The target is a DNA repair protein from Pseudomonadota, or possibly one domain of it.

Target sequence: MSNVLEFPSREKQAYQFLTEQLSALLTEKGADQELINHATQLLSKVYGELEDADFSFSVDLPNGIELEDAERLQQQIGEGVEALRKHHHSLTLKLAAKLLLTELQLYQQGRD

Starting minibinder sequence: MSEYEMMLDFIHIIARIIAAFDDLGMFPGAPEGETEEEREERVRELYEEAVERLRRPFAEFMRY

Backbone model:
Amino acid sequence: MSNVLEFPSREKQAYQFLTEQLSALLTEKGADQELINHATQLLSKVYGELEDADFSFSVDLPNGIELEDAERLQQQIGEGVEALRKHHHSLTLKLAAKLLLTELQLYQQGRD
Amino acid sequence: MSEYEMMLDFIHIIARIIAAFDDLGMFPGAPEGETEEEREERVRELYEEAVERLRRPFAEFMRY
Repeated sequence: MSNVLEFPSREKQAYQFLTEQLSALLTEKGADQELINHATQLLSKVYGELEDADFSFSVDLPNGIELEDAERLQQQIGEGVEALRKHHHSLTLKLAAKLLLTELQLYQQGRD
Repeated sequence: MSEYEMMLDFIHIIARIIAAFDDLGMFPGAPEGETEEEREERVRELYEEAVERLRRPFAEFMRY
């Protein structure tokens, strides 16, 4: 038996907090445990898709470029990469929301 | 900060889940005689209420 100490990342801690809030809000609306479990499983699926999305970027600098210019270029590229990450995140959330609506409709049909 | 902002968007996912359950009639206690237009308004208001109710506690959680 291995004894591994794991500390959840800040992102994972935030996800766990939001899962608790989802459960609390569903309970306030009178949802039974089966519905709450289904909802938290859907949220877990969305979180897993976001967690798997990695993006890396590297640039080879030309010979002879001055250090100051290289640093300025790296800063501008970094800003562009961050903008792409935000756009990708927004698009992923929109697609996940559409997926969630479809799965909830199927779940409702299966309960009938 | 970027990761913090990404997690704020999960508030909207939670609100959409709650609103979708309401829209699909999965919660007890739906108003009697509700028109489709009245239901759509109620569901939209629930979505917005859920977002508001989550935003402040989440911001406080993330400060610790």

All structures and binding effects reported here are computed predictions, not measurements.

With the starting sequence as the working design, predicted affinity for the target decreases following R53L. Arg53, in the binder's second helix, forms a salt bridge with target Glu28, which leucine cannot do. Losing that charge pair is a plausible cause, although the variant cannot be placed reliably on the target.

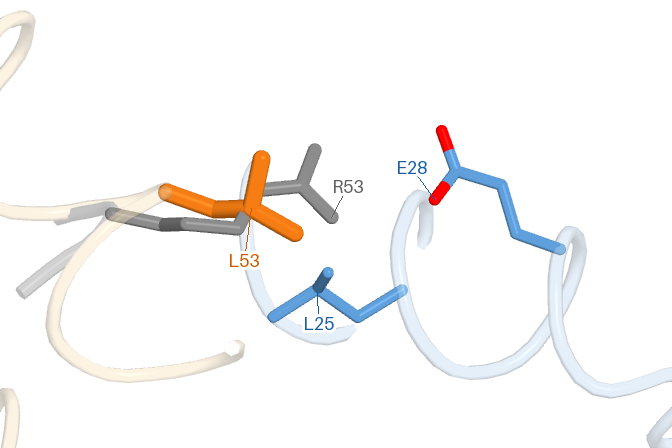
R53L beside target Leu25 and Glu28, with the old side chain in gray, the new one in orange and target residues in blue. Throughout, dashed lines are the polar contacts of just the one model drawn; the discussion ignores those that don't recur across predictions.

F10M/R53P/L54Y is predicted to hurt binding. In the working design, Phe10 of the first helix lies against target Tyr15, Leu18, Tyr47 and Leu50, while binder Leu54 meets target Gln21 and Leu25. Proline removes the charge at position 53 and may distort the second helix, but the new contacts are uncertain and no single mutation can be blamed.

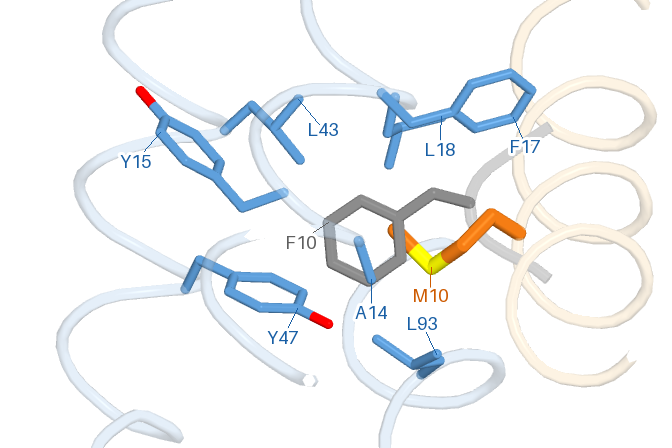
F10M among target Ala14, Tyr15, Phe17, Leu18, Leu43, Tyr47 and Leu93.

Versus the working design, the L54H/F58L/F61W variant is expected to be the weaker binder. All three positions line the second helix, where Phe58 and Phe61 together cover target Gln13, Ala14, Phe17 and Leu18. The variant has no dependable bound arrangement, so a poorer match in shape and polarity along this face is only an inference.

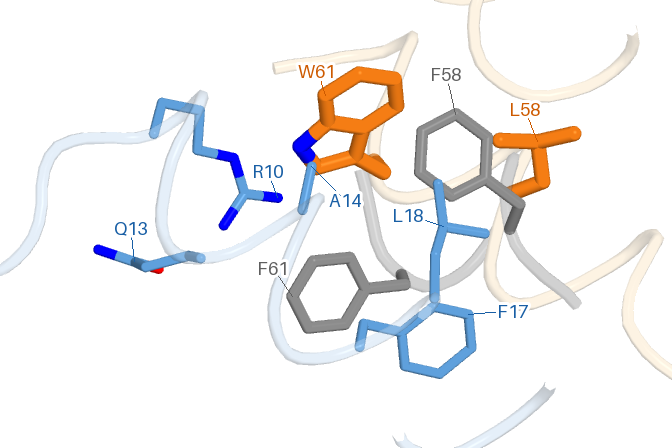
F61W and F58L, laid onto the working design's pose, near target Arg10, Gln13, Ala14, Phe17 and Leu18.

The D9F variant's computed affinity increases greatly. Asp9, in the binder's first helix, hydrogen-bonds to target His89 and touches Leu93. Phenylalanine gives up that bond and settles against target Val46, Leu50 and Leu93. This hydrophobic patch probably suits an aromatic ring much better than a carboxylate, which is costly to bury. Nearby, binder Glu3 gains a salt bridge with target Arg10. D9F enters the working design.

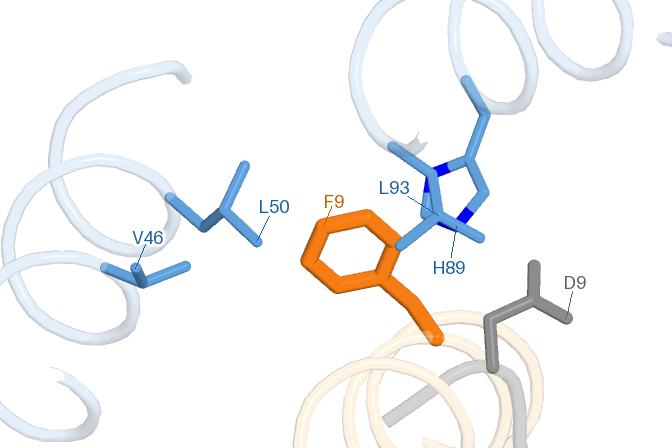
D9F with target Val46, Leu50, His89 and Leu93.

Following M1A/A20L/F61R, predicted affinity falls far below that of the working design. Before mutation, binder Met1 touches target His89, binder Ala20 grazes target Leu101 and Leu104, and binder Phe61 rests on target Arg10, Gln13, Ala14 and Phe17. Arginine at position 61 could sacrifice aromatic packing and repel target Arg10, but the variant's placement is unreliable and the three effects cannot be separated.

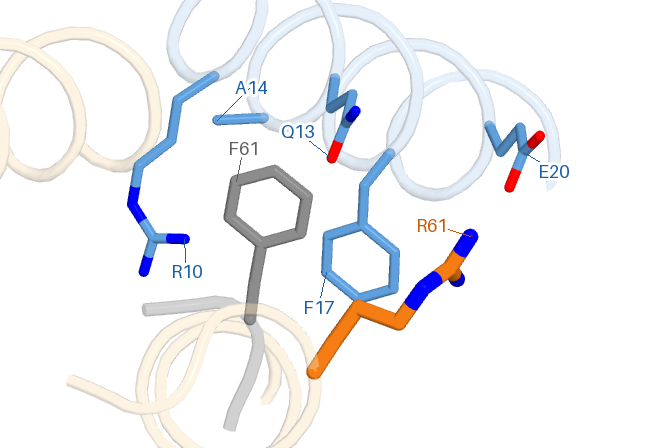
F61R near target Arg10, Gln13, Ala14, Phe17 and Glu20.

F27L/L46M/L54F appears to hurt modelled binding severely. Phe27, in the binder's loop, normally contacts target Leu26, Lys29 and Ala31, whereas binder Leu46 only brushes Lys29. A smaller side chain at 27 may leave that patch uncovered, and a larger one at 54 may crowd target Gln21 and Leu25. No trustworthy structure is available to test either idea.

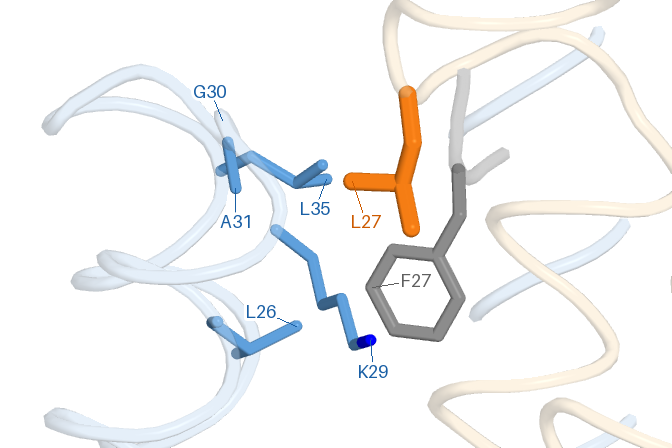
F27L with target Leu26, Lys29, Gly30, Ala31 and Leu35.

Compared with the working design, the M6K variant is predicted to be the weaker binder. Met6, in the binder's first helix, has only marginal contact with target Tyr47, while lysine forms salt bridges with target Glu11 and Asp54. However, binder Glu3 loses its bridge to target Arg10, and packing shifts along the helix. The new charge pairs may not repay those changes in this background.

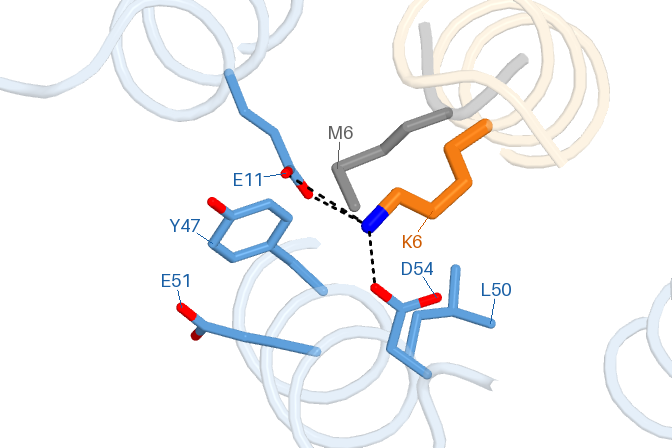
M6K among target Glu11, Tyr47, Leu50, Glu51 and Asp54.

The E3A variant's computed affinity decreases. Near the start of the binder's first helix, Glu3 lies against target Arg10 and pairs with its charge, whereas alanine simply touches target Glu11. The salt bridge may be useful in this background, though hydrophobic contacts also shift farther along the helix.

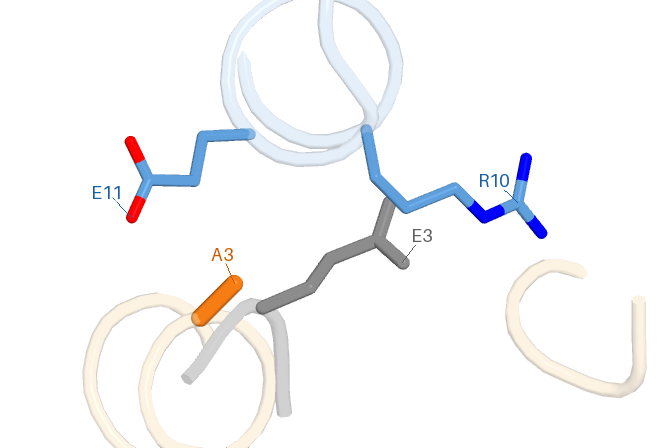
E3A beside target Arg10 and Glu11.

Predicted affinity increases following F21A, with the working design as reference. Phe21, late in the binder's first helix, contacts target Leu26, Leu35, Ala39 and Leu104, while alanine scarcely reaches Leu104. Binder Met26 also trades target Tyr107 for Leu104. The contacts alone do not explain the gain, although removing the ring might relieve crowding. F21A joins D9F in the working design.

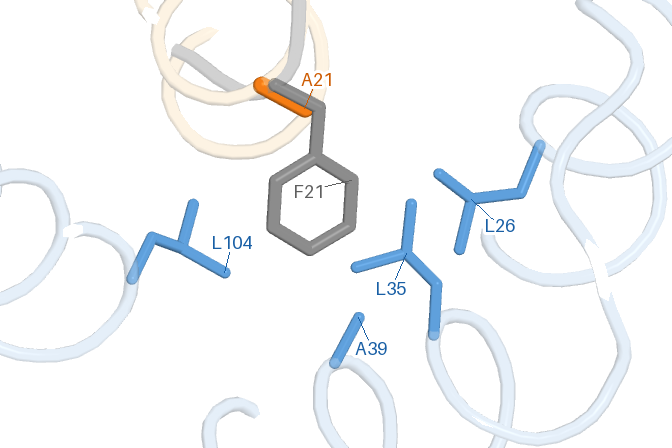
F21A with target Leu26, Leu35, Ala39 and Leu104.

F10L seems binding-neutral in the prediction. Leucine retains the ring's contacts with target Leu18, Tyr47 and Leu50, loses Leu43 and Val46, and picks up Tyr15. Either hydrophobic side chain apparently serves this site. Binder Glu3 also exchanges its salt bridge with target Arg10 for a hydrogen bond to the Glu11 backbone. The working design is unchanged.

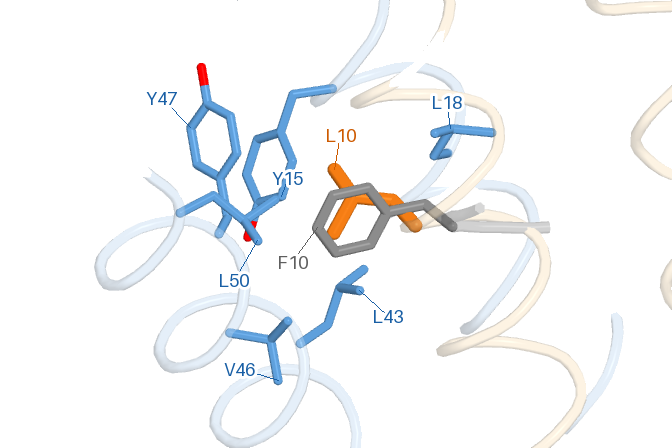
F10L among target Tyr15, Leu18, Leu43, Val46, Tyr47 and Leu50.

Versus the working design, the E3A/F10L/I18V variant is expected to bind about equally well. Binder Leu10 sits as it does in the single mutant, and Val18 keeps target Leu25 but loses Leu26. Binder Ala3 cannot bridge to target Arg10, yet no net penalty appears, suggesting that this bridge's value depends on its surroundings. The variant is not carried forward.

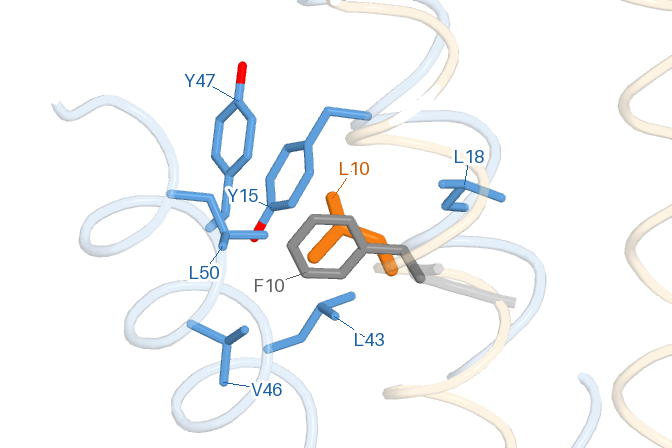
F10L, as part of E3A/F10L/I18V, with target Tyr15, Leu18, Leu43, Val46, Tyr47 and Leu50.

The M6K/F10L/Y64Q variant's modelled affinity increases. Where binder Met6 touches target Tyr47, lysine lies along target Leu50 and forms salt bridges with Glu11 and Asp52. Binder Leu10 contacts target Tyr15, Leu43, Tyr47 and Leu50. At the binder's C-terminus, Gln64 just reaches target Arg10, whereas tyrosine makes no consistent contact.

Alone, M6K is unfavorable before F21A is present, and F10L is neutral. The smaller Leu10, one helical turn away, may help Lys6 fit against the target's acidic residues, but Y64Q or the Ala21 background could also contribute. All three mutations enter the working design.

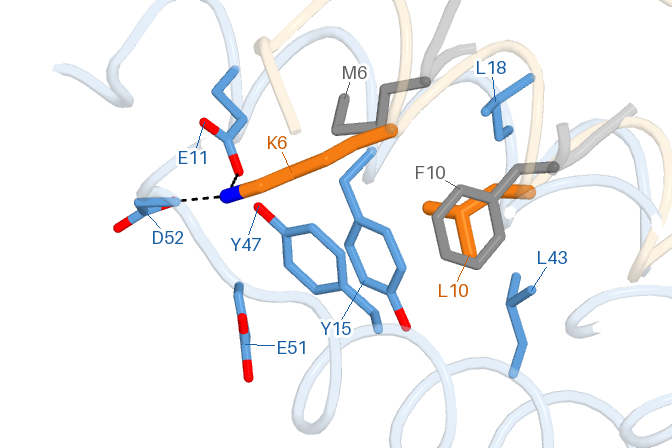
F10L and M6K with target Glu11, Tyr15, Leu18, Leu43, Tyr47, Glu51 and Asp52.

Following D23Y, predicted affinity stays near that of the working design. Both side chains, near the end of the binder's first helix, only skim target Leu101, so the ring apparently finds little to grip. A new backbone hydrogen bond between binder Met1 and target Ala53 brings no evident benefit, and binder Asp23 is retained.

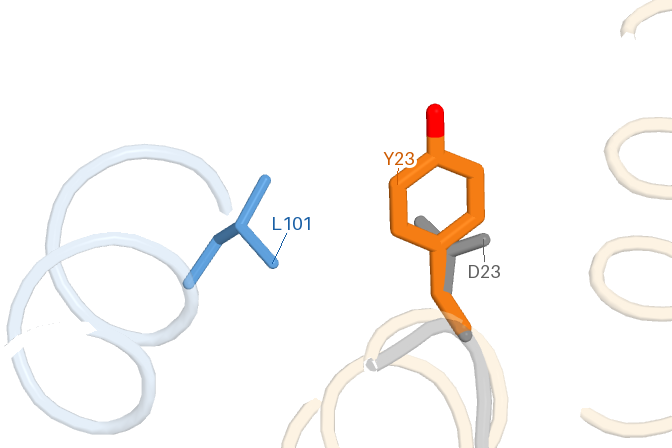
D23Y beside target Leu101.

E3K/F9Y/L24H is computed to hurt binding greatly. Binder Lys3 still touches target Glu11 but lacks glutamate's hydrogen bond to its backbone. Binder Tyr9 keeps target Leu93 while losing Leu50 and Thr92. Binder His24 hydrogen-bonds to target Gln105, but gives up leucine's contacts with Leu101 and Leu104 and the backbone hydrogen bond to Gln108. Added polarity at these hydrophobic sites is a likely cause, though no mutation is tested separately.

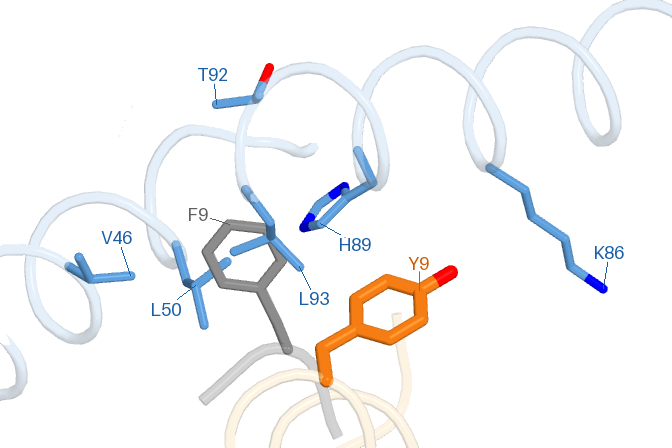
F9Y among target Val46, Leu50, Lys86, His89, Thr92 and Leu93.

Against the working design, the E3A/R16A/P57R variant is predicted to be a comparable binder. Arg57, in the binder's second helix, preserves proline's contact with target Phe17 and adds a hydrogen bond to Gln21. Meanwhile, binder Ala16 has looser contact with target Ala97, and binder Ala3 loses the hydrogen bond to target Glu11. These effects may cancel or may each be small, and none of the mutations is kept.

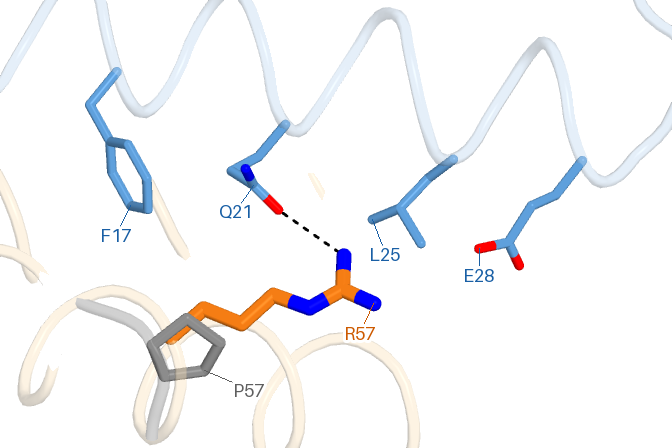
P57R with target Phe17, Gln21, Leu25 and Glu28.

With E3A alone on the current working design, computed affinity is maintained. Here binder Glu3 no longer pairs with target Arg10, and instead hydrogen-bonds to the backbone of target Glu11 while sitting near its negative charge. Alanine stays in contact but removes both the bond and the repulsion, which may explain why a mutation that is costly earlier is now neutral. Glu3 remains.

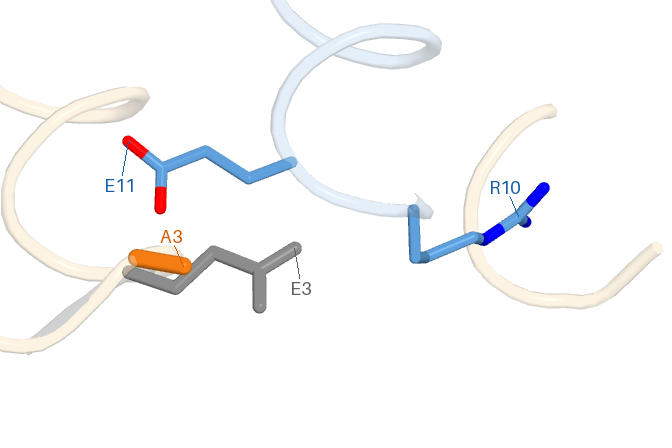
E3A with target Arg10 and Glu11.

The best design overall carries M6K/D9F/F10L/F21A/Y64Q. It has a confidently modelled interface and is predicted to bind far better than the starting sequence.

Final sequence: MSEYEKMLFLIHIIARIIAAADDLGMFPGAPEGETEEEREERVRELYEEAVERLRRPFAEFMRQ

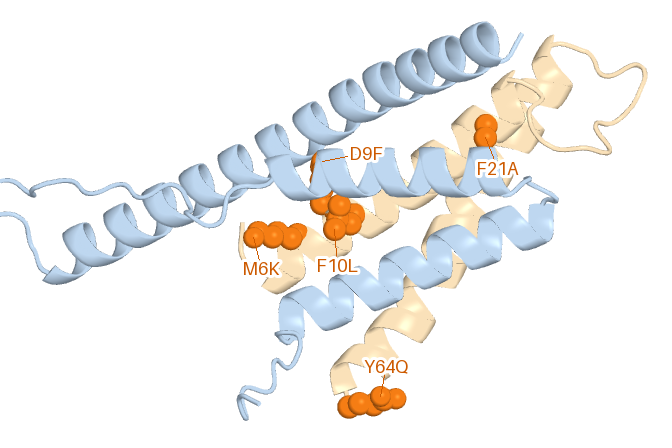
The whole final complex, with the target in pale blue, the binder in pale orange and side chains that differ from the start as orange spheres.

The predictions favor a binder that lays a hydrophobic helical face across the target's helices. The clearest preference is for phenylalanine over aspartate at binder position 9, against target Leu50 and Leu93. Binder Met7, Ile13, Ile14, Ile17, Ile18 and Leu24 extend this face, with leucine or phenylalanine serving at position 10 and a small alanine preferred to phenylalanine at 21. The binder's loop contributes Phe27, and its second helix supplies nonpolar Leu54, Phe58 and Phe61, along with Arg53 to pair with target Glu28.

Charges near the binder's N-terminus depend on context: Lys6 is favored only in the company of Leu10, Ala21 and Gln64, and in that setting Glu3 can give way to alanine. The predictions argue against replacing Arg53 with leucine and, on the less specific evidence of combined mutations, against adding polar groups at positions 9 and 24 or reshaping the side chains at 27, 54, 58 and 61.